The target is a DNA-binding MarR family transcriptional regulator from Eubacteriales.

Target sequence: MEQKRGELLNQVWNLQNEAYDLMCEYDAMPHRYGECMLYQAEAHMIDLIALYPGITAADLAKVLRKTPSACSQTLRKLREKGLVEQLRNTANNRQYMLRLTESGQALYRDHSAFSADCQQRTFDRMAEFTEEELALYLRVQKRINEAYADDVRRSREHFT

Starting minibinder sequence: RMLNQEELINADKRVIERLIEMGVSEENLYEIKQVMFRHVLENVGKEVDVDEVVRVLSEVMNKLLGLTEEQVRRLIEEALR

Structure prediction before any mutation:
């Protein structure tokens, strides 16, 4: 009884680790959108600029929880690729508003379509599971996420 | 129901996609996006009650599109599914 439970919990643990490794592998790959190669961090920034027109670099740093320097480096790369442009903010002369160029809009649509297709393919693989089974998985995963969050907090306290 | 920042941004995206399907003008979409953006910025690092999201978006969507609070709530609930 207890041995079977421990075996299942170990399998759950190992699957979490495998999922993490696969996500990291995906994120480490540059992805081709038309004639551009983008990393996921670049694509995520394009998503926010597309959704929230007039967003500033300072606003992006806040939403992404990144340093202004890290955001500026990524934005510079996006501008050099011709995907994002800066506009003078007449209400705040010290900040630039961001907008996607026509090429950036096209790339945003391609990225969104690819992401939606990936999500749909994943959902199709879930077709054998009932709503009750999926709801149970949600409860289990939320509990695991709580454990991860606690580990992050404890690690911060122990090693810092 | 409380929403973290990622859930809120995703809901904003899905609501905008739905409004585009409904034929909402680019001018009205821009105004709605500005309200969404301001609300996200006000709540960086916080969770937001779905009822608050409904209230905030209902004001602008009622003014621009004539949508009732019930219709706005339905849009948001569909975006959260």
């Amino acid at each position: 009884m207890e041995q079977k439970r421990g075996e299942l919990l170990n399998q759950v643990w190992n699957l979490q680790n495998e999922a993490y490794d696969l996500m990291c592998e995906y994120d480490a790959m540059p992805h081709r959108y038309g004639e551009c190669m983008l990393y996921q961090a670049e694509a995520h920034m394009i998503d926010l600029i597309a959704l929230y027109p007039g967003i500033t670099a300072a606003d992006l740093a806040k939403v992404l929880r990144k340093t202004p320097s890290a955001c500026s480096q990524t934005l510079r790369k996006l501008r050099e690729k011709g995907l994002v442009e800066q506009l003078r903010n007449t209400a705040n002369n010290r900040q630039y508003m961001l907008r996607l160029t026509e090429s950036g809009q096209a790339l945003y649509r391609d990225h969104s379509a690819f992401s939606a297709d990936c999500q749909q393919r994943t959902f199709d693989r879930m077709a054998e599971f009932t709503e009750e089974e999926l709801a149970l998985y949600l409860r289990v995963q939320k509990r695991i996420n709580e454990a991860y969050a606690d580990d992050v907090r404890r690690s911060r306290e122990h090693f810092t | 129901r409380m929403l973290n920042q990622e859930e809120l941004i995703n809901a904003d995206k899905r609501v905008i996609e739905r409004l585009i399907e409904m034929g909402v003008s680019e001018e009205n979409l821009y105004e709605i996006k500005q309200v969404m953006f301001r609300h996200v910025l006000e709540n960086v690092g916080k969770e937001v009650d779905v009822d608050e999201v409904v209230r905030v978006l209902s004001e602008v969507m009622n003014k621009l599109l004539g949508l009732t609070e019930e219709q706005v709530r339905r849009l948001i609930e569909e975006a959260l599914r």

Every structure here, and every gain, loss or tie in binding, is a computational estimate rather than a measurement.

Is glutamine in place of the binder's Lys33 predicted to hurt binding? No, it actually helps. Lysine at this spot in helix 2 rests against target Pro53. Glutamine keeps that contact and adds a hydrogen bond to the backbone of target Leu51, which probably explains the gain. Nearby, binder Asp12 takes over from binder Ile9 in packing against target Tyr52. This mutant becomes the parent sequence.

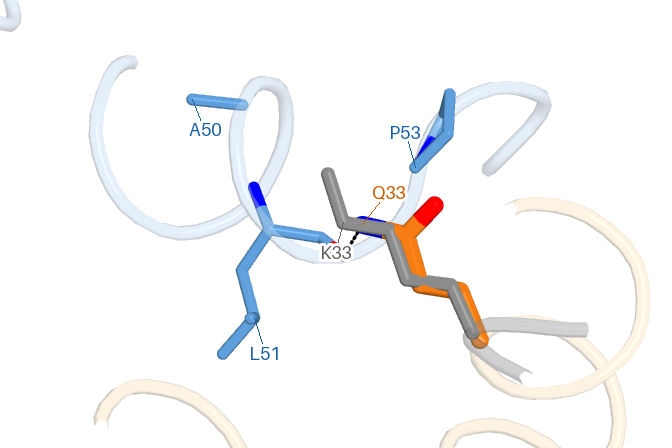
Glutamine (orange) in place of Lys33 (gray), with target Ala50, Leu51 and Pro53 in blue. Each close-up shows one of several predicted models, with close polar atoms joined by dashes; a bond that most other predictions lack is treated as absent in the text.

Is a mutant with tyrosine in place of Lys13 and tryptophan in place of Ile16 going to bind worse? Yes, far worse, by prediction. Both original helix 1 residues touch target Leu51, and the lysine also hydrogen-bonds to target Ser112. The mutant cannot be placed reliably on the target. Two large rings may crowd this patch, though neither can be blamed individually.

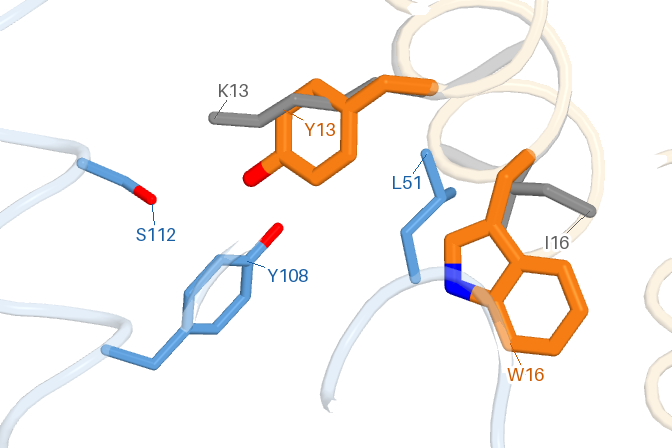
Tyrosine and tryptophan in place of Lys13 and Ile16, overlaid on the parent's pose near target Leu51, Tyr108 and Ser112.

Might alanine in place of Gln5, with leucine in place of Gln33, be expected to weaken binding? Yes, much poorer binding is expected. Gln5, in helix 1, hydrogen-bonds to the target backbone at Val63, as Gln33 does at Leu51. Neither new side chain can make such a bond, which may be why no convincing complex emerges.

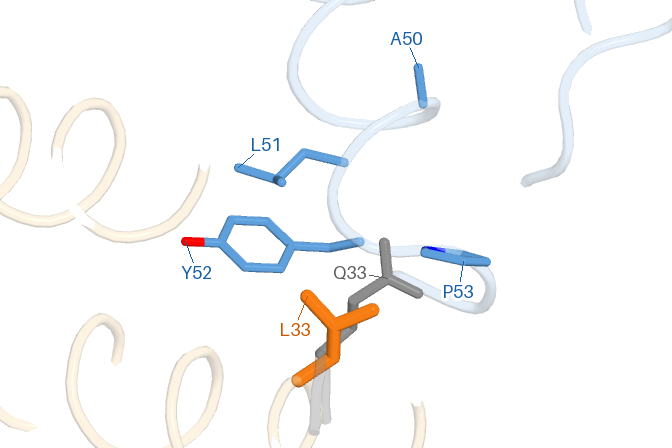
Leucine in place of Gln33, with target Ala50, Leu51, Tyr52 and Pro53.

Does valine in place of Gln33 impair binding? Yes, predicted binding is impaired. Valine leans on target Tyr52, giving up both the bond to target Leu51 and the contact with target Pro53, while binder Asp12 stops packing against that tyrosine. A short, nonpolar branch seems a poor substitute for a long amide.

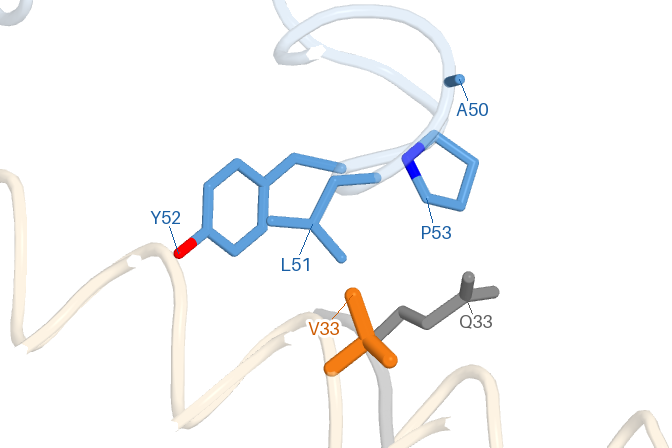
Valine in place of Gln33, beside target Ala50 through Pro53.

If aspartate in place of Lys13 were the only difference from the parent sequence, would binding stay the same? No, it is predicted to fall sharply, and the binder finds no dependable position. Lysine's long chain lies against target Leu51 and reaches target Ser112. Aspartate, shorter and oppositely charged, probably cannot do both jobs.

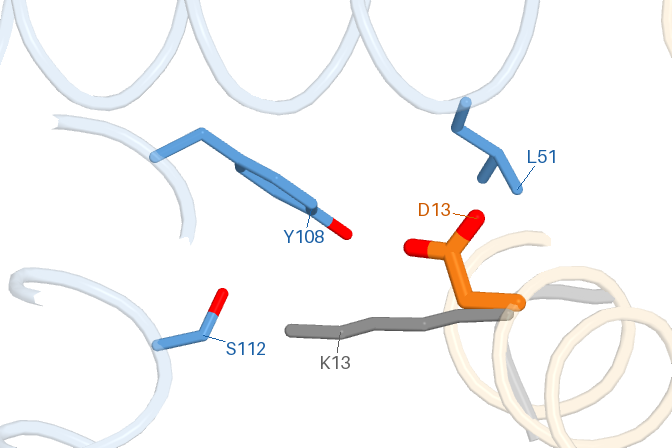
Aspartate in place of Lys13, overlaid on the parent's pose near target Leu51, Tyr108 and Ser112.

Does leucine in place of Gln33 hurt on its own? Yes, computed binding suffers badly, again without a reliable bound arrangement. This mutation is therefore enough to cause a large drop even with binder Gln5 intact. Losing the bond to target Leu51 probably contributes, but the contacts do not explain why leucine fares worse than valine.

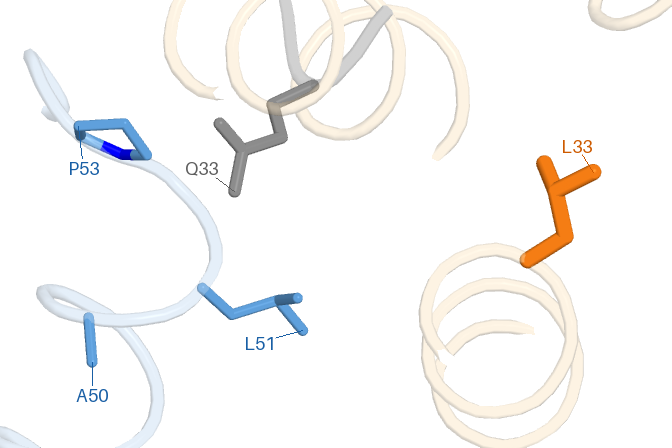
Leucine in place of Gln33, overlaid on the parent's pose near target Ala50, Leu51 and Pro53.

Will a mutant with methionine in place of Gln5 and tyrosine in place of Phe37 bind worse? No, it is predicted to bind about equally. Phe37, in helix 2, covers target Tyr52, Ile55, Asp59 and Val63. Tyrosine trades the last of these for target Gly54 and hydrogen-bonds to target Asp59 and the backbone of target Thr56. Methionine, meanwhile, loses the bond to target Val63 and finds no lasting partner. Gains and losses may cancel, and neither mutation is kept.

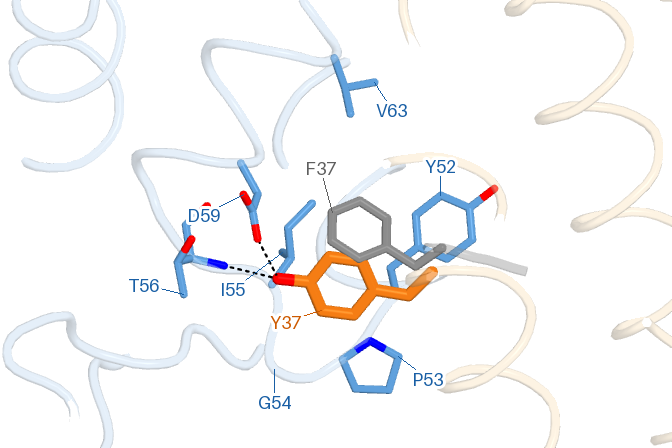
Tyrosine in place of Phe37, with target residues including Tyr52, Ile55, Thr56 and Asp59.

Might the mutant with alanine in place of Leu41 bind more poorly? No, predicted binding is similar. This helix 2 leucine sits against target Asp59 and Lys62, whereas alanine offers only a hydrogen bond from its backbone to that lysine. Leucine's bulk appears dispensable, although the parent sequence retains it.

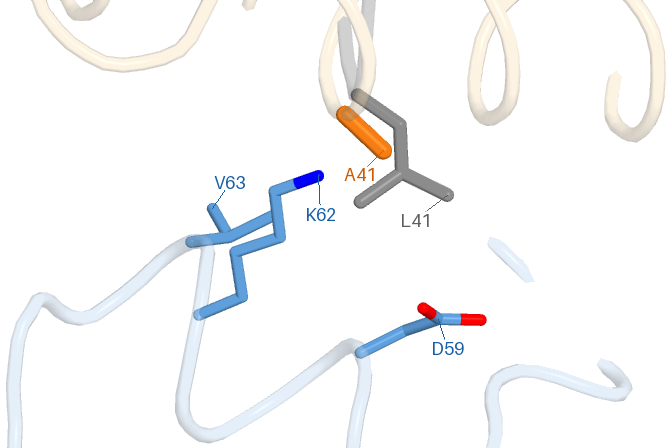
Alanine in place of Leu41, with target Asp59, Lys62 and Val63.

Do tryptophan in place of Tyr30 and isoleucine in place of Gln33 impair binding? Yes, modelled binding weakens. In helix 2, tryptophan touches target Pro53 just as tyrosine does. Isoleucine behaves like valine, leaving target Leu51 and Pro53 for Tyr52, and binder Ile9 replaces Asp12 in packing there. That resemblance makes position 33 a suspect, but the paired mutations leave the blame unsettled.

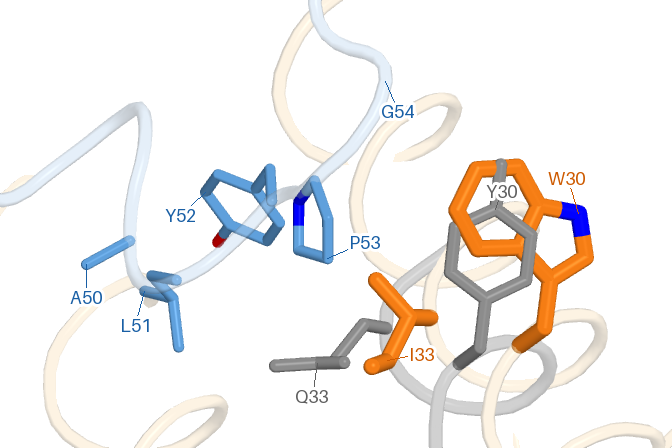
Tryptophan and isoleucine in place of Tyr30 and Gln33, beside target Ala50 through Gly54.

If phenylalanine in place of Asp12 were the only change, would binding hold steady? No, a large decrease is predicted. From helix 1, aspartate both presses against target Tyr52 and hydrogen-bonds to it. Phenylalanine only grazes that residue. Aromatic rings can pair well, but this spot seems to favor a small hydrogen-bond acceptor.

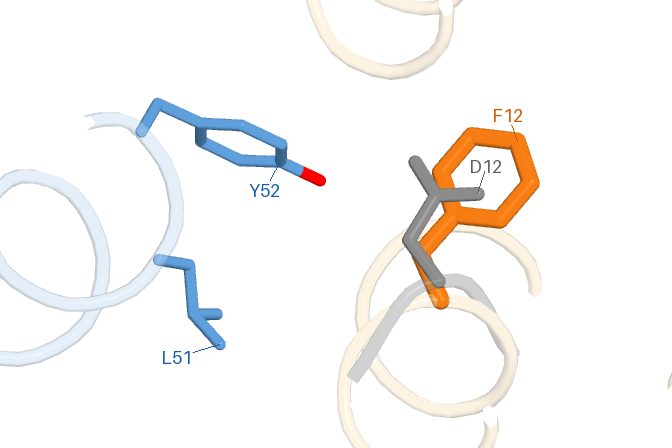
Phenylalanine in place of Asp12, with target Leu51 and Tyr52.

Would arginine in place of Glu6, together with leucine in place of Phe37, hurt binding? No, the pair is predicted to help. Position 6, in helix 1, has no persistent contact with the target before or after. Leucine keeps target Tyr52 and Ile55 while letting go of Asp59 and Val63. The contacts alone do not explain the gain, which could come from an easier fit, the charge reversal or both. The two mutations join the parent sequence.

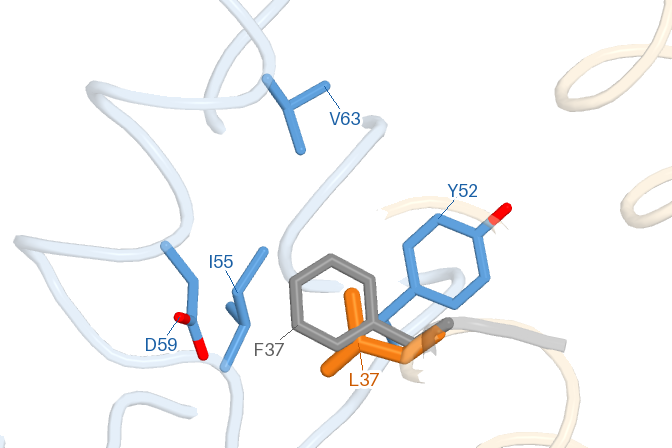
Leucine in place of Phe37, with target Tyr52, Ile55, Asp59 and Val63.

Is the mutant with phenylalanine in place of Leu41 going to bind worse? Yes, the prediction is worse than for the updated parent sequence. The ring still meets target Asp59 and Lys62, and binder Val40 and Val44 even gain contact with target Val63. More contact is not always better: a rigid ring may sit awkwardly against these charged side chains.

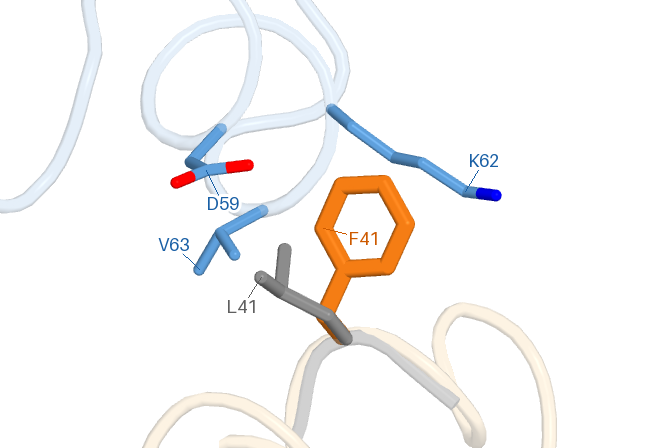
Phenylalanine in place of Leu41, with target Asp59, Lys62 and Val63.

Might leucine in place of Asp12 and glutamine in place of Lys13 weaken binding? Yes, far poorer binding is expected. Leucine loses aspartate's packing against target Leu51 and its hydrogen bond to target Tyr52, which it now scarcely reaches. Glutamine still touches target Leu51 but bonds to target Tyr108 instead of Ser112. The loss at position 12 echoes the phenylalanine mutant there, though either mutation could contribute.

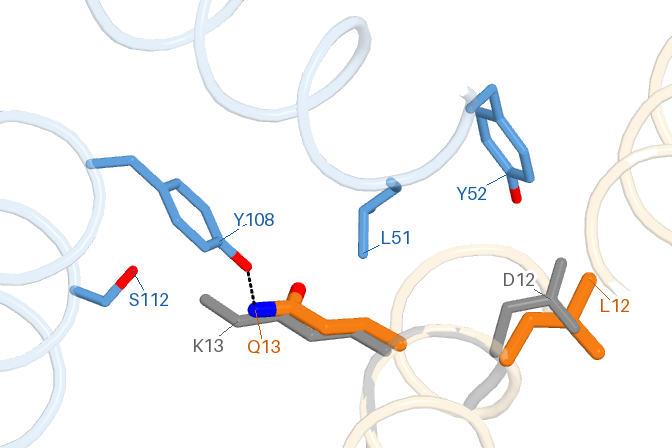
Leucine and glutamine in place of Asp12 and Lys13, with target Leu51, Tyr52, Tyr108 and Ser112.

Does asparagine in place of Gln33 impair binding? Yes, computed binding declines. The shorter amide preserves the bond to target Leu51 but settles against target Tyr52 instead of Pro53. Binder Tyr30 also loses that proline, and binder Asp12 no longer packs against target Tyr52. The hydrogen bond alone seems insufficient without glutamine's reach.

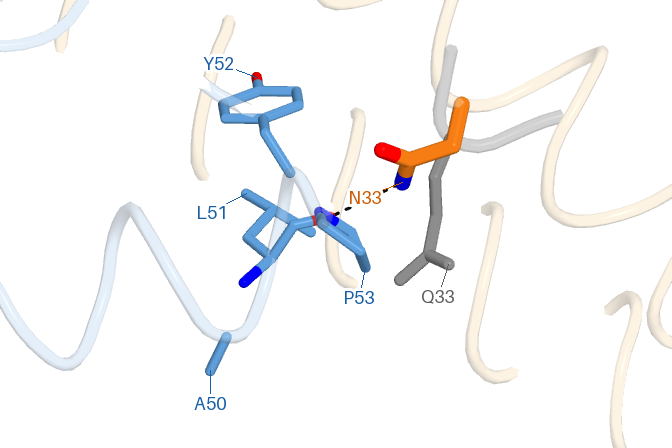
Asparagine in place of Gln33, beside target Ala50 through Pro53.

If threonine in place of Asn4 and glutamate in place of Gln71 were the only differences, would binding remain the same? Yes, it is predicted to stay about the same. Position 4 lies in a loop and position 71 in helix 4, and neither engages the target consistently in either form. The parent sequence stays as it is.

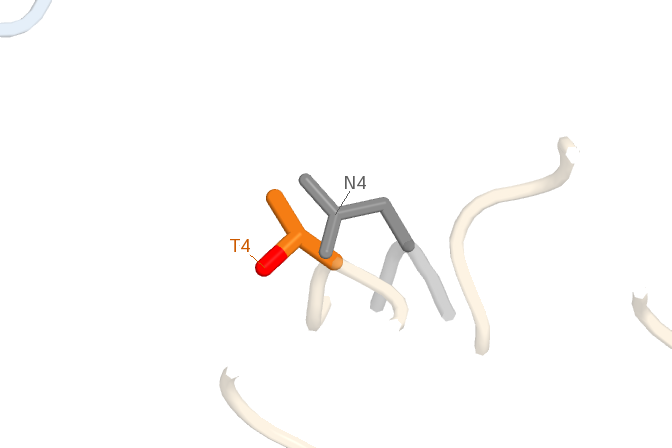
Threonine in place of Asn4, with no target residue close enough to draw.

The best design overall carries arginine in place of Glu6, glutamine in place of Lys33 and leucine in place of Phe37. It is predicted to bind far better than the starting minibinder, and its interface is modelled with confidence.

Final sequence: RMLNQRELINADKRVIERLIEMGVSEENLYEIQQVMLRHVLENVGKEVDVDEVVRVLSEVMNKLLGLTEEQVRRLIEEALR

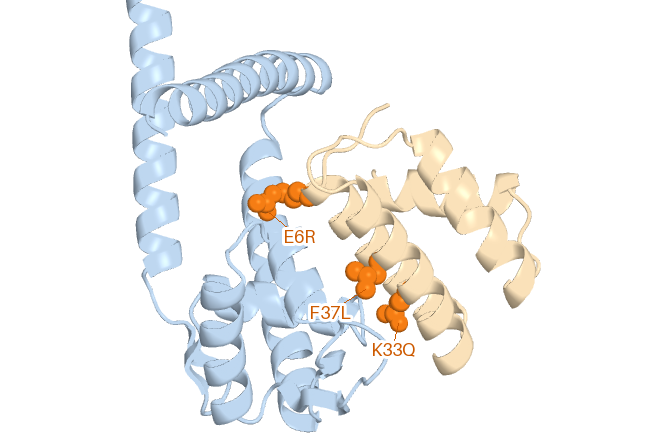
The whole final complex, with the target pale blue, the binder pale orange and the side chains that differ from the start as orange spheres.

So what does this target want from a binder? The predictions favor two helices gripping target Leu51, Tyr52 and Pro53 with side chains that both pack and hydrogen-bond. On the binder, that means a small acceptor, Asp12, for target Tyr52, and a long donor, Lys13, spanning target Leu51 and Ser112. It also means Gln33, the only residue tried at that position that both bonds to the target's Leu51 backbone and touches its Pro53. Binder Gln5 and Gln34 add bonds to the target backbone, and Ile9, Ile16, Tyr30 and Met36 add packing, though none is tested alone.

At binder position 37, the predictions favor a medium-sized hydrophobic leucine against target Tyr52 and Ile55, at least alongside binder Arg6, while position 41 accepts leucine or alanine. They argue against nonpolar or shorter side chains at 33, large hydrophobic ones at 12, aspartate at 13, paired aromatics at 13 and 16, and phenylalanine at 41.